Designing a minibinder against a DUF433 domain-containing protein

The chemical problem at this site is a mixed surface. Charged side chains, many of them arginines, lie among aromatic and aliphatic groups on helices and loops, and a binder has to cover the greasy parts without stranding a charge.

The target is a DUF433 domain-containing protein: MRCWRGSLASALRCRVIHCRIVADMASVQKSMRIRRETLRAIEQLGSEEGLDFSATANQLLEEAVRMRRCPGIVFTHGPSGRRATVAGTGLDVWEIVATYHGLGRSERRLRRAYDWLTEPQLRAALAYYAQYPDEVDARLRREASLSAASLERHHPALVVRARRPPRR

The starting minibinder, 67 residues long: ERYGVFDGDNGLVLEKDEDTGKWYLYIIIGDDENEYDLNELSEDDREKTIIKLKHIIRRKLEDLIYQ

Predicted complex (target, then binder):
């Protein structure tokens, strides 16, 4: 959206709003005061992950909101970044959803496959998926796009040794 | 279909024989290769075992890719 007003102050506000709407459709600018101790904690977390303040704060706020909406879900740091995990299980939501899809979206088969998890734990994963399908689907697509050829090009030290013929 | 990871000379490989549909697990430690016929398990136990093995392999692969 463009601003058509010509005053300098109006043009600056319009350009800022236009850039936010066009360049970052889900982001707006808000001013807030942060307690000094909280600010230091945010800065320390960002330093540990190589993120600037804005990225760190947005991550923390979004995760906090998602945990409030999705009981039983927490966020953990993994080698590929932050991920939604079913609290107390060590299992990521996307892992459970991938299994769910592979079992024909059968909740009964899912409960049999994860017979050490409680039904609320499995339901938490499926409820998170229902609420945030784009995030989970994007991770599933990334996992599905991994191939032996891609691994050979980018991570040759990890490539499975030469295939053996079927023996039996 | 093969699904596996190596860390140096040690590896864990899950393989589905495309012709028979049968599943095998290979545990490689240095020069030693041990084959396990997962089809000796019940269908239910095999399915659970394959799911767990895929998680283990994927987690190790992620650790090695992004270390």
């Amino acid at each position: 959206m463009r601003c058509w007003r010509g005053s300098l102050a109006s043009a600056l506000r319009c350009r800022v709003i236009h850039c936010r709407i066009v360049a970052d459709m889900a982001s707006v600018q808000k001013s807030m005061r942060i307690r000094r101790e909280t600010l230091r904690a945010i800065e320390q977390l960002g330093s540990e992950e190589g993120l600037d303040f804005s990225a760190t704060a947005n991550q923390l706020l979004e995760e906090a909101v998602r945990m409030r909406r999705c009981p039983g879900i927490v966020f953990t740091h993994g080698p590929s970044g932050r991920r939604a995990t079913v609290a107390g299980t060590g299992l990521d939501v996307w892992e459970i959803v991938a299994t769910y899809h592979g079992l024909g979206r059968s909740e009964r088969r899912l409960r049999r496959a994860y017979d050490w998890l409680t039904e609320p734990q499995l339901r938490a994963a499926l409820a998170y998926y229902a609420q945030y399908p784009d995030e989970v689907d994007a991770r599933l697509r990334r996992e599905a796009s991994l191939s032996a050829a891609s691994l050979e090009r980018h991570h040759p030290a990890l490539v499975v040794r030469a295939r053996r013929p079927p023996r039996r | 279909e093969r699904y596996g990871v190596f860390d140096g000379d040690n590896g864990l490989v899950l393989e589905k024989d495309e012709d028979t549909g049968k599943w095998y697990l290979y545990i490689i430690i240095g020069d030693d290769e041990n084959e396990y016929d997962l089809n000796e398990l019940s269908e239910d136990d095999r399915e659970k075992t394959i799911i767990k093995l895929k998680h283990i392999i994927r987690r190790k692969l992620e650790d090695l890719i992004y270390q």

All structures and binding outcomes here are computed from modelled interfaces, not measured. Each candidate is compared with the reference, the best design so far. Mutated residues belong to the binder, and the partners they touch belong to the target.

1. Arginine 58 to threonine and glutamate 62 to isoleucine come together. In the binder's helix, Arg58 rests on Trp94 and pairs with Glu143, while Glu62 touches Pro79, hydrogen-bonds to Ser80 and pairs with Arg83 and Arg139. Predicted engagement of the target wanes, and no reliable pose emerges. Losing the salt bridges is a plausible cause, but neither mutation is isolated.

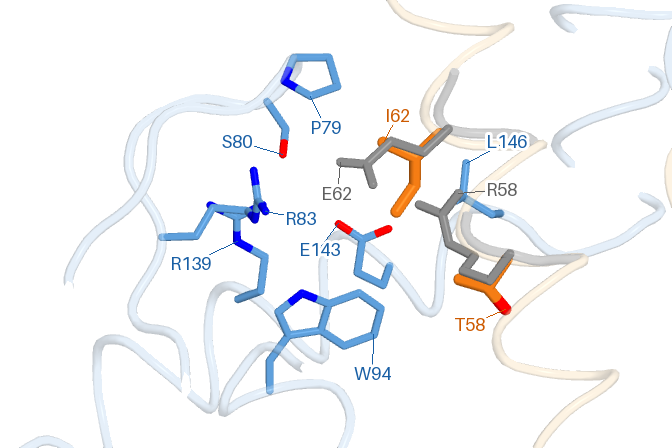
Arginine 58 to threonine and glutamate 62 to isoleucine near target Arg83, Trp94, Arg139 and Glu143, with old side chains gray, new ones orange and target residues blue. Here and below, any dashes link polar atoms that lie close in one sampled model; the text follows the consensus of the predictions, so the two can differ.

2. Arginine 58 to lysine changes the same partner of Trp94 and Glu143. Introducing it is expected to lower binding, and the placement is again uncertain. Lysine keeps the charge, so arginine's reach or flat guanidinium group probably matters.

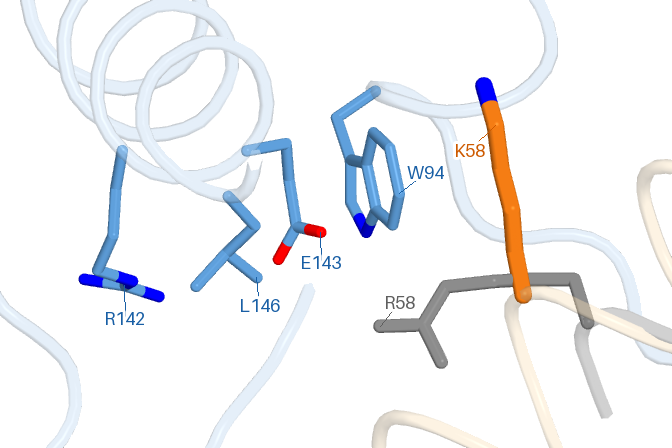
Arginine 58 to lysine, with target Trp94 and Glu143.

3. Aspartate 63 to serine alters a helix residue that only grazes Pro79. The model leaves the interface about as strong as before. Serine grazes Pro79 too, suggesting little need for the acid, and binder Glu35 loses its salt bridge to Arg167.

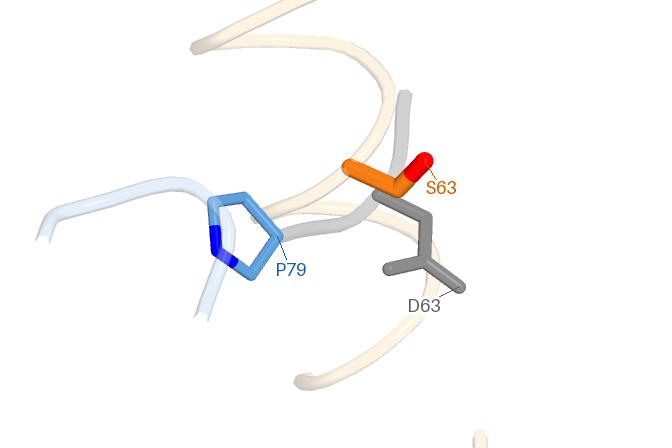
Aspartate 63 to serine, beside target Pro79.

4. Glutamate 35 to methionine replaces that partner of Arg167, on the binder's fourth strand. The predicted effect is that binding gets neither stronger nor weaker. Methionine finds no lasting contact, though binder Tyr26 and Glu33 now meet Pro165. The salt bridge looks dispensable.

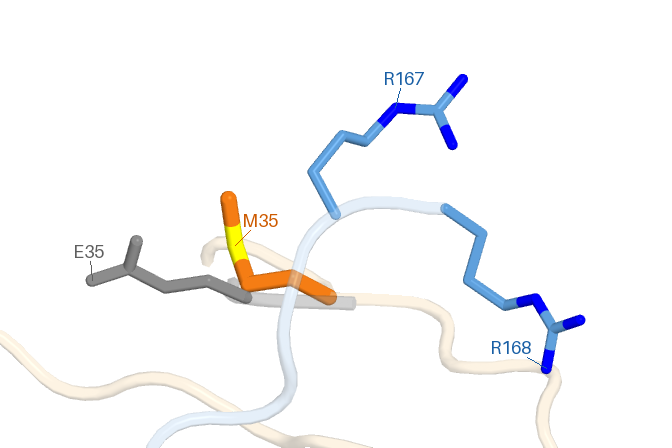
Glutamate 35 to methionine, near target Arg167 and Arg168.

5. Glutamate 35 to aspartate shortens the acid facing Arg167. Predicted affinity is maintained. The bridge disappears and binder Ile65 picks up Leu151, again suggesting that little depends on this charge pair.

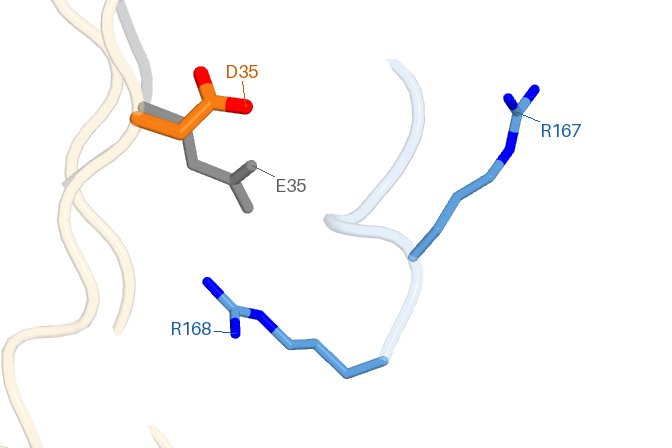
Glutamate 35 to aspartate, near target Arg167 and Arg168.

6. Aspartate 17 to phenylalanine accompanies glutamate 62 to serine. Asp17, on the second strand, has no regular partner, whereas Glu62 holds Ser80, Arg83 and Arg139. The binder is modelled as less sticky, with no dependable pose. I suspect the missing Glu62 carboxylate, although the phenylalanine could contribute.

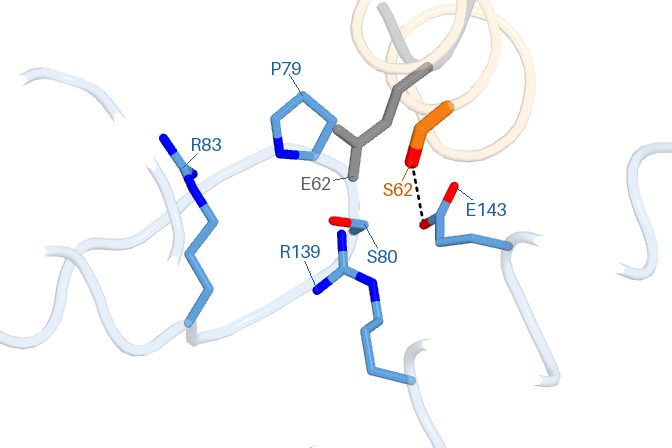
Glutamate 62 to serine, with target Ser80, Arg83 and Arg139.

7. Isoleucine 28 to tyrosine comes with aspartate 63 to tyrosine. Ile28, on the third strand, makes no consistent contact, and Asp63 skims Pro79. Predicted engagement intensifies, and this candidate becomes the reference. Tyr28 brushes Arg164, Tyr63 brushes Pro79, and binder Glu35 lets go of Arg167. Such faint contacts explain neither the gain nor which tyrosine supplies it.

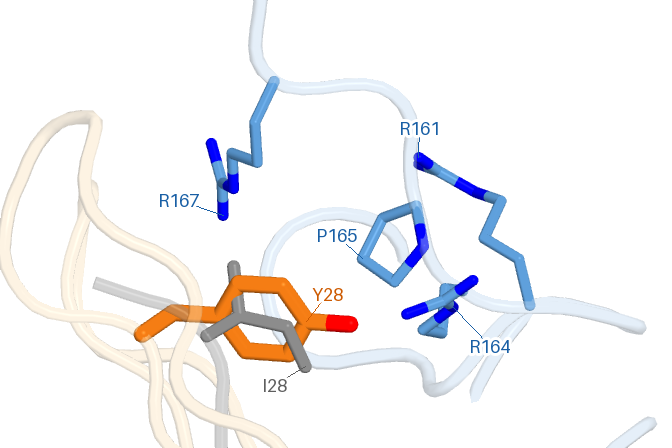
Isoleucine 28 to tyrosine, near target Arg161, Arg164 and Pro165.

8. Arginine 58 to tyrosine puts a ring where the arginine lies on Trp94 and pairs with Glu143. Introducing it is predicted to lower binding. Tyrosine touches both residues but forms no salt bridge, and the binder shifts. Taken with the lysine result, this suggests the position needs arginine's charge and shape together.

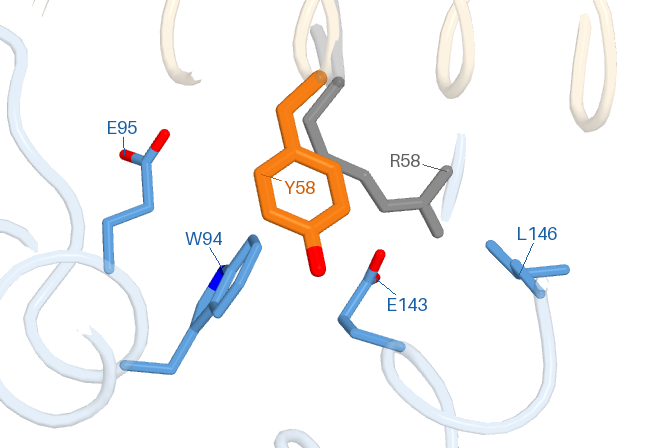
Arginine 58 to tyrosine, with target Trp94 and Glu143.

9. Isoleucine 51 to glutamate changes a helix residue nestled against Thr99 and Tyr114. The model says this greatly weakens the interface, and it cannot place the binder with confidence. Burying a carboxylate in a nonpolar contact probably costs water interactions that nothing replaces.

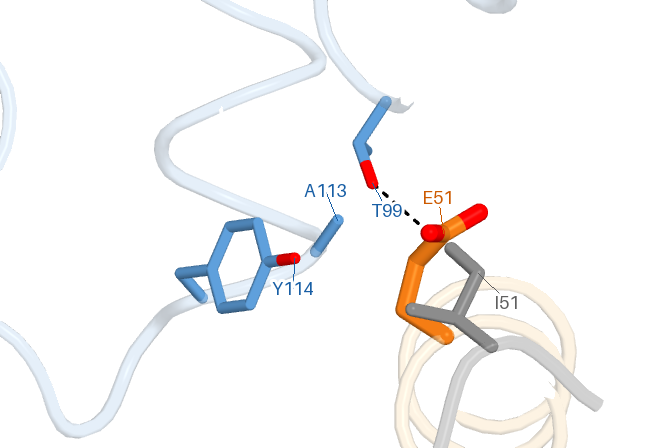
Isoleucine 51 to glutamate, with target Thr99, Ala113 and Tyr114.

10. Glycine 4 to asparagine joins glutamate 62 to glutamine. Gly4, on the first strand, scarcely reaches Leu158, while Glu62 engages Pro79, Ser80, Arg83 and Arg139. The predicted effect is that binding gets weaker. Asn4 hydrogen-bonds to the Val159 backbone, but Gln62 trades its whole network for a hydrogen bond to Glu143. Neutralizing the acid is the likelier culprit, though the pairing leaves that unproven.

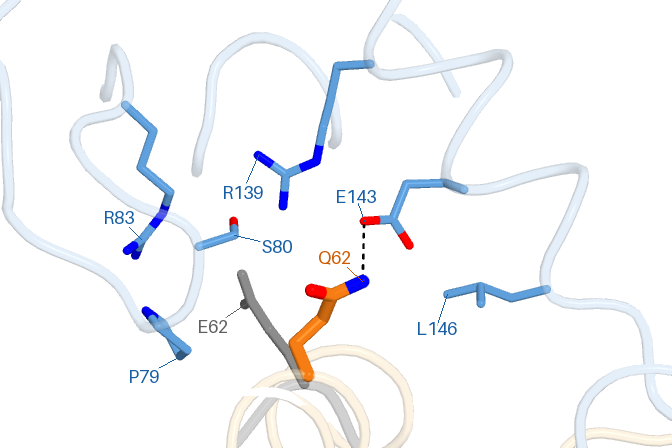
Glutamate 62 to glutamine, with target Arg83, Arg139 and Glu143.

11. Glutamate 35 to glutamine neutralizes a residue with no stable partner in the current reference. Computed affinity worsens. Glutamine has no partner either, and the pose moves. The contacts don't explain this, especially as uncharged methionine is tolerated on the starting design.

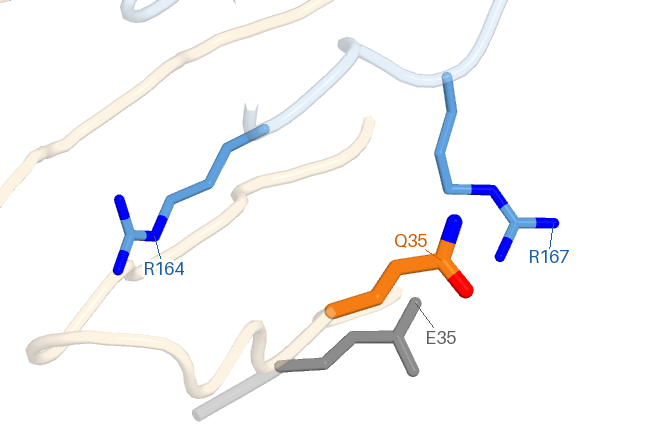
Glutamate 35 to glutamine, near target Arg164 and Arg167.

12. Tyrosine 66 to tryptophan enlarges the ring lying on Pro79 and Ser80. The binder is predicted to become less sticky. Tryptophan keeps both contacts, but binder Glu62 stops packing against Ser80, and binder Arg58 sits close to the like-charged Arg139. The extra bulk may disturb this polar cluster.

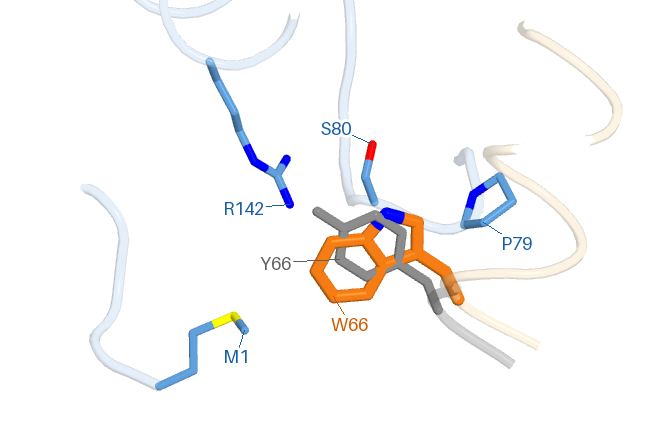
Tyrosine 66 to tryptophan, with target Pro79 and Ser80.

13. Glycine 4 to glutamine adds a side chain where there is only a glancing contact with Leu158. Predicted engagement intensifies greatly, making this the reference. Gln4 hydrogen-bonds to the Val159 backbone and lies against that residue, while binder Ile65 gains Leu146. Asparagine also bonds to that backbone, but its accompanying mutation prevents a fair comparison. Glutamine probably helps by combining the bond with packing, and replacing glycine may also steady the strand.

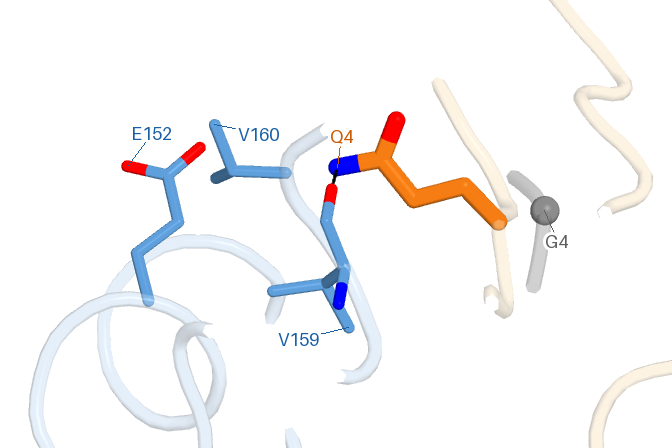
Glycine 4 to glutamine, with target Val159 and Val160.

14. Phenylalanine 6 to arginine changes a first-strand residue that covers Val159, Val160 and Arg161 and shares a backbone hydrogen bond with Leu158. Introducing it is expected to raise binding, and the candidate becomes the reference. Arg6 keeps that bond, lies along Leu158, Val159 and Val160, and adds a hydrogen bond to the Val159 backbone. Binder Gln4, Val13 and Tyr28 gain contacts with Val160. Arginine plausibly offers both a greasy stem and a hydrogen-bond donor, which phenylalanine's ring lacks.

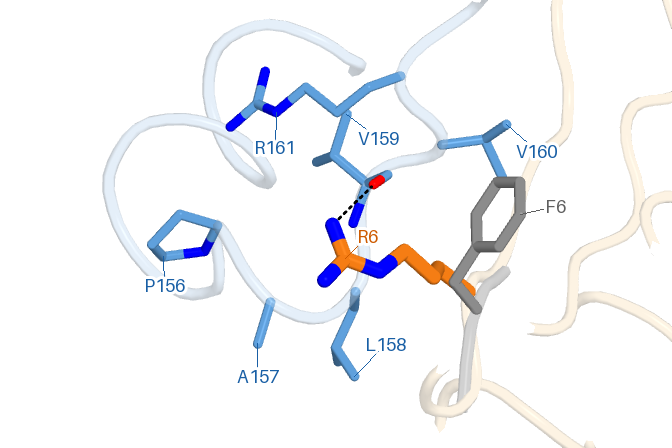
Phenylalanine 6 to arginine, along target Leu158, Val159 and Val160.

15. Lysine 48 to alanine trims a helix residue that leans on Ala113 and pairs with Asp115. The model says the interface weakens. Alanine hardly reaches Ala113, and binder Glu62 loses a bridge to Arg142. Binder Asp17 gains a contact with Arg167, apparently too little to replace the lost packing and charge pairs.

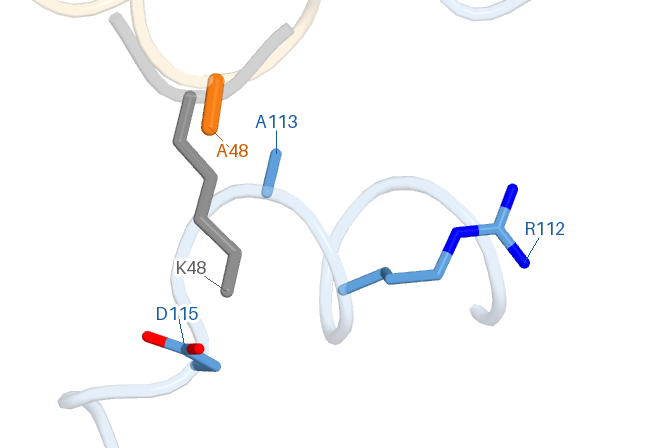
Lysine 48 to alanine, with target Ala113 and Asp115.

16. Tyrosine 63 to glutamate removes a ring that now rests on Pro79. Binding is expected to be neither stronger nor weaker, so the reference keeps its tyrosine. Glutamate only skims the proline. This tolerance hints that Tyr28 supplies the gain in candidate 7, though the background has since changed.

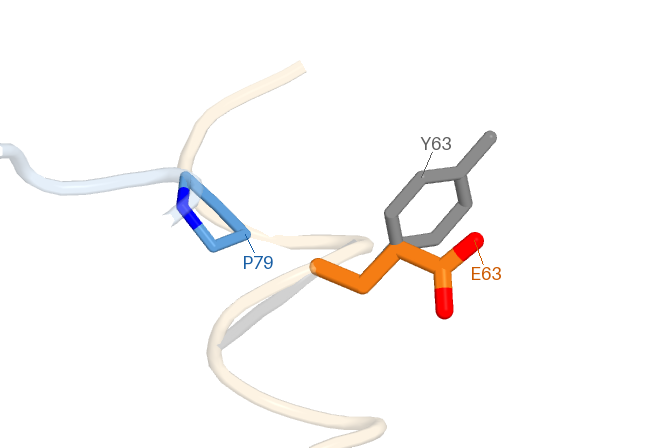
Tyrosine 63 to glutamate, beside target Pro79.

17. Glutamate 47 to leucine replaces the helix residue paired with Arg109. Predicted affinity is maintained, and the reference stands. Leucine settles against Leu103, so a hydrophobic contact may offset the lost salt bridge.

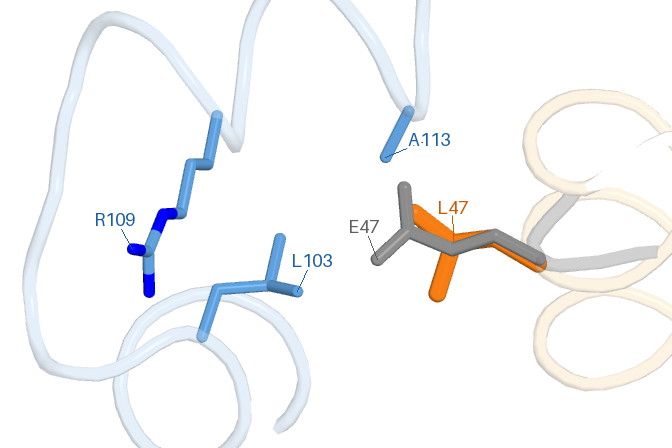
Glutamate 47 to leucine, with target Leu103 and Arg109.

18. Asparagine 34 to glutamine lengthens a fourth-strand residue with no persistent partner. The binder is modelled as no more or less sticky. Glutamine also stays clear of the target, which probably explains the indifference.

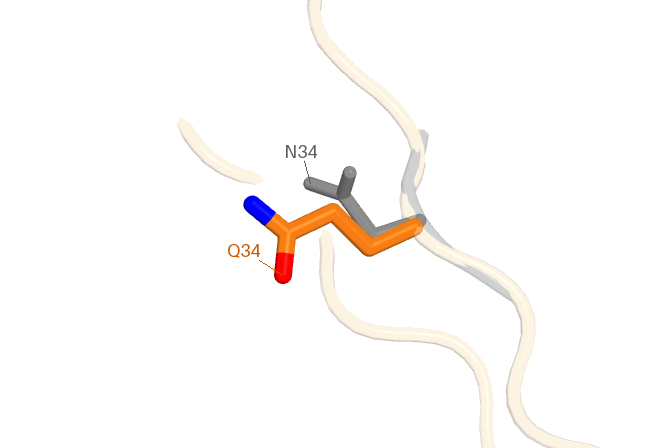
Asparagine 34 to glutamine, with no target residue close enough to draw.

The best design is candidate 14, which carries glycine 4 to glutamine, phenylalanine 6 to arginine, isoleucine 28 to tyrosine and aspartate 63 to tyrosine. It is predicted to bind far better than the start, with a confidently modelled interface.

Its sequence: ERYQVRDGDNGLVLEKDEDTGKWYLYIYIGDDENEYDLNELSEDDREKTIIKLKHIIRRKLEYLIYQ

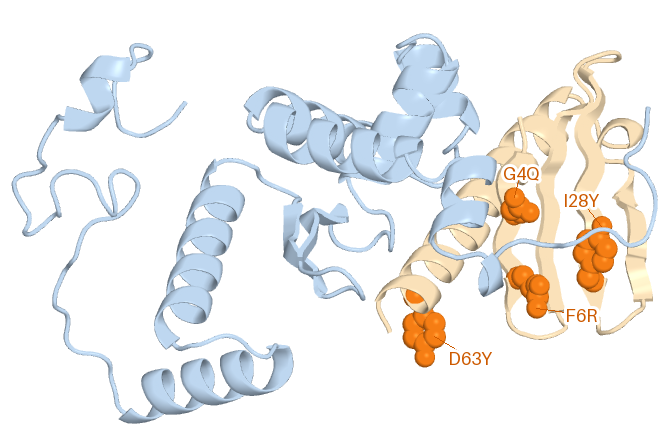
The final complex, with the target pale blue, the binder pale orange and the side chains that differ from the start as orange spheres.

So what does this target want? On the binder's first strand, the predictions favor long side chains that both pack and donate hydrogen bonds: Gln4 and Arg6 against the target's Leu158 to Val160, with binder Val13 and Tyr28 also covering Val160.

Along the binder's helix, they favor nonpolar Ile51 against Thr99 and Tyr114, Lys48 opposite Asp115, and tyrosine over tryptophan at 66. Glu62 seems worth keeping for the target's Arg83, Arg139 and Arg142, although it is never mutated alone. Arg58 outperforms its replacements, even though it is not among the final design's steady contacts.

Binder positions 34, 47 and 63 tolerate the alternatives tried, and 35 accepts methionine or aspartate but not glutamine. Above all, the predictions argue against putting an acid at 51 or giving up the helix's charge pairs with Asp115 and the arginine cluster.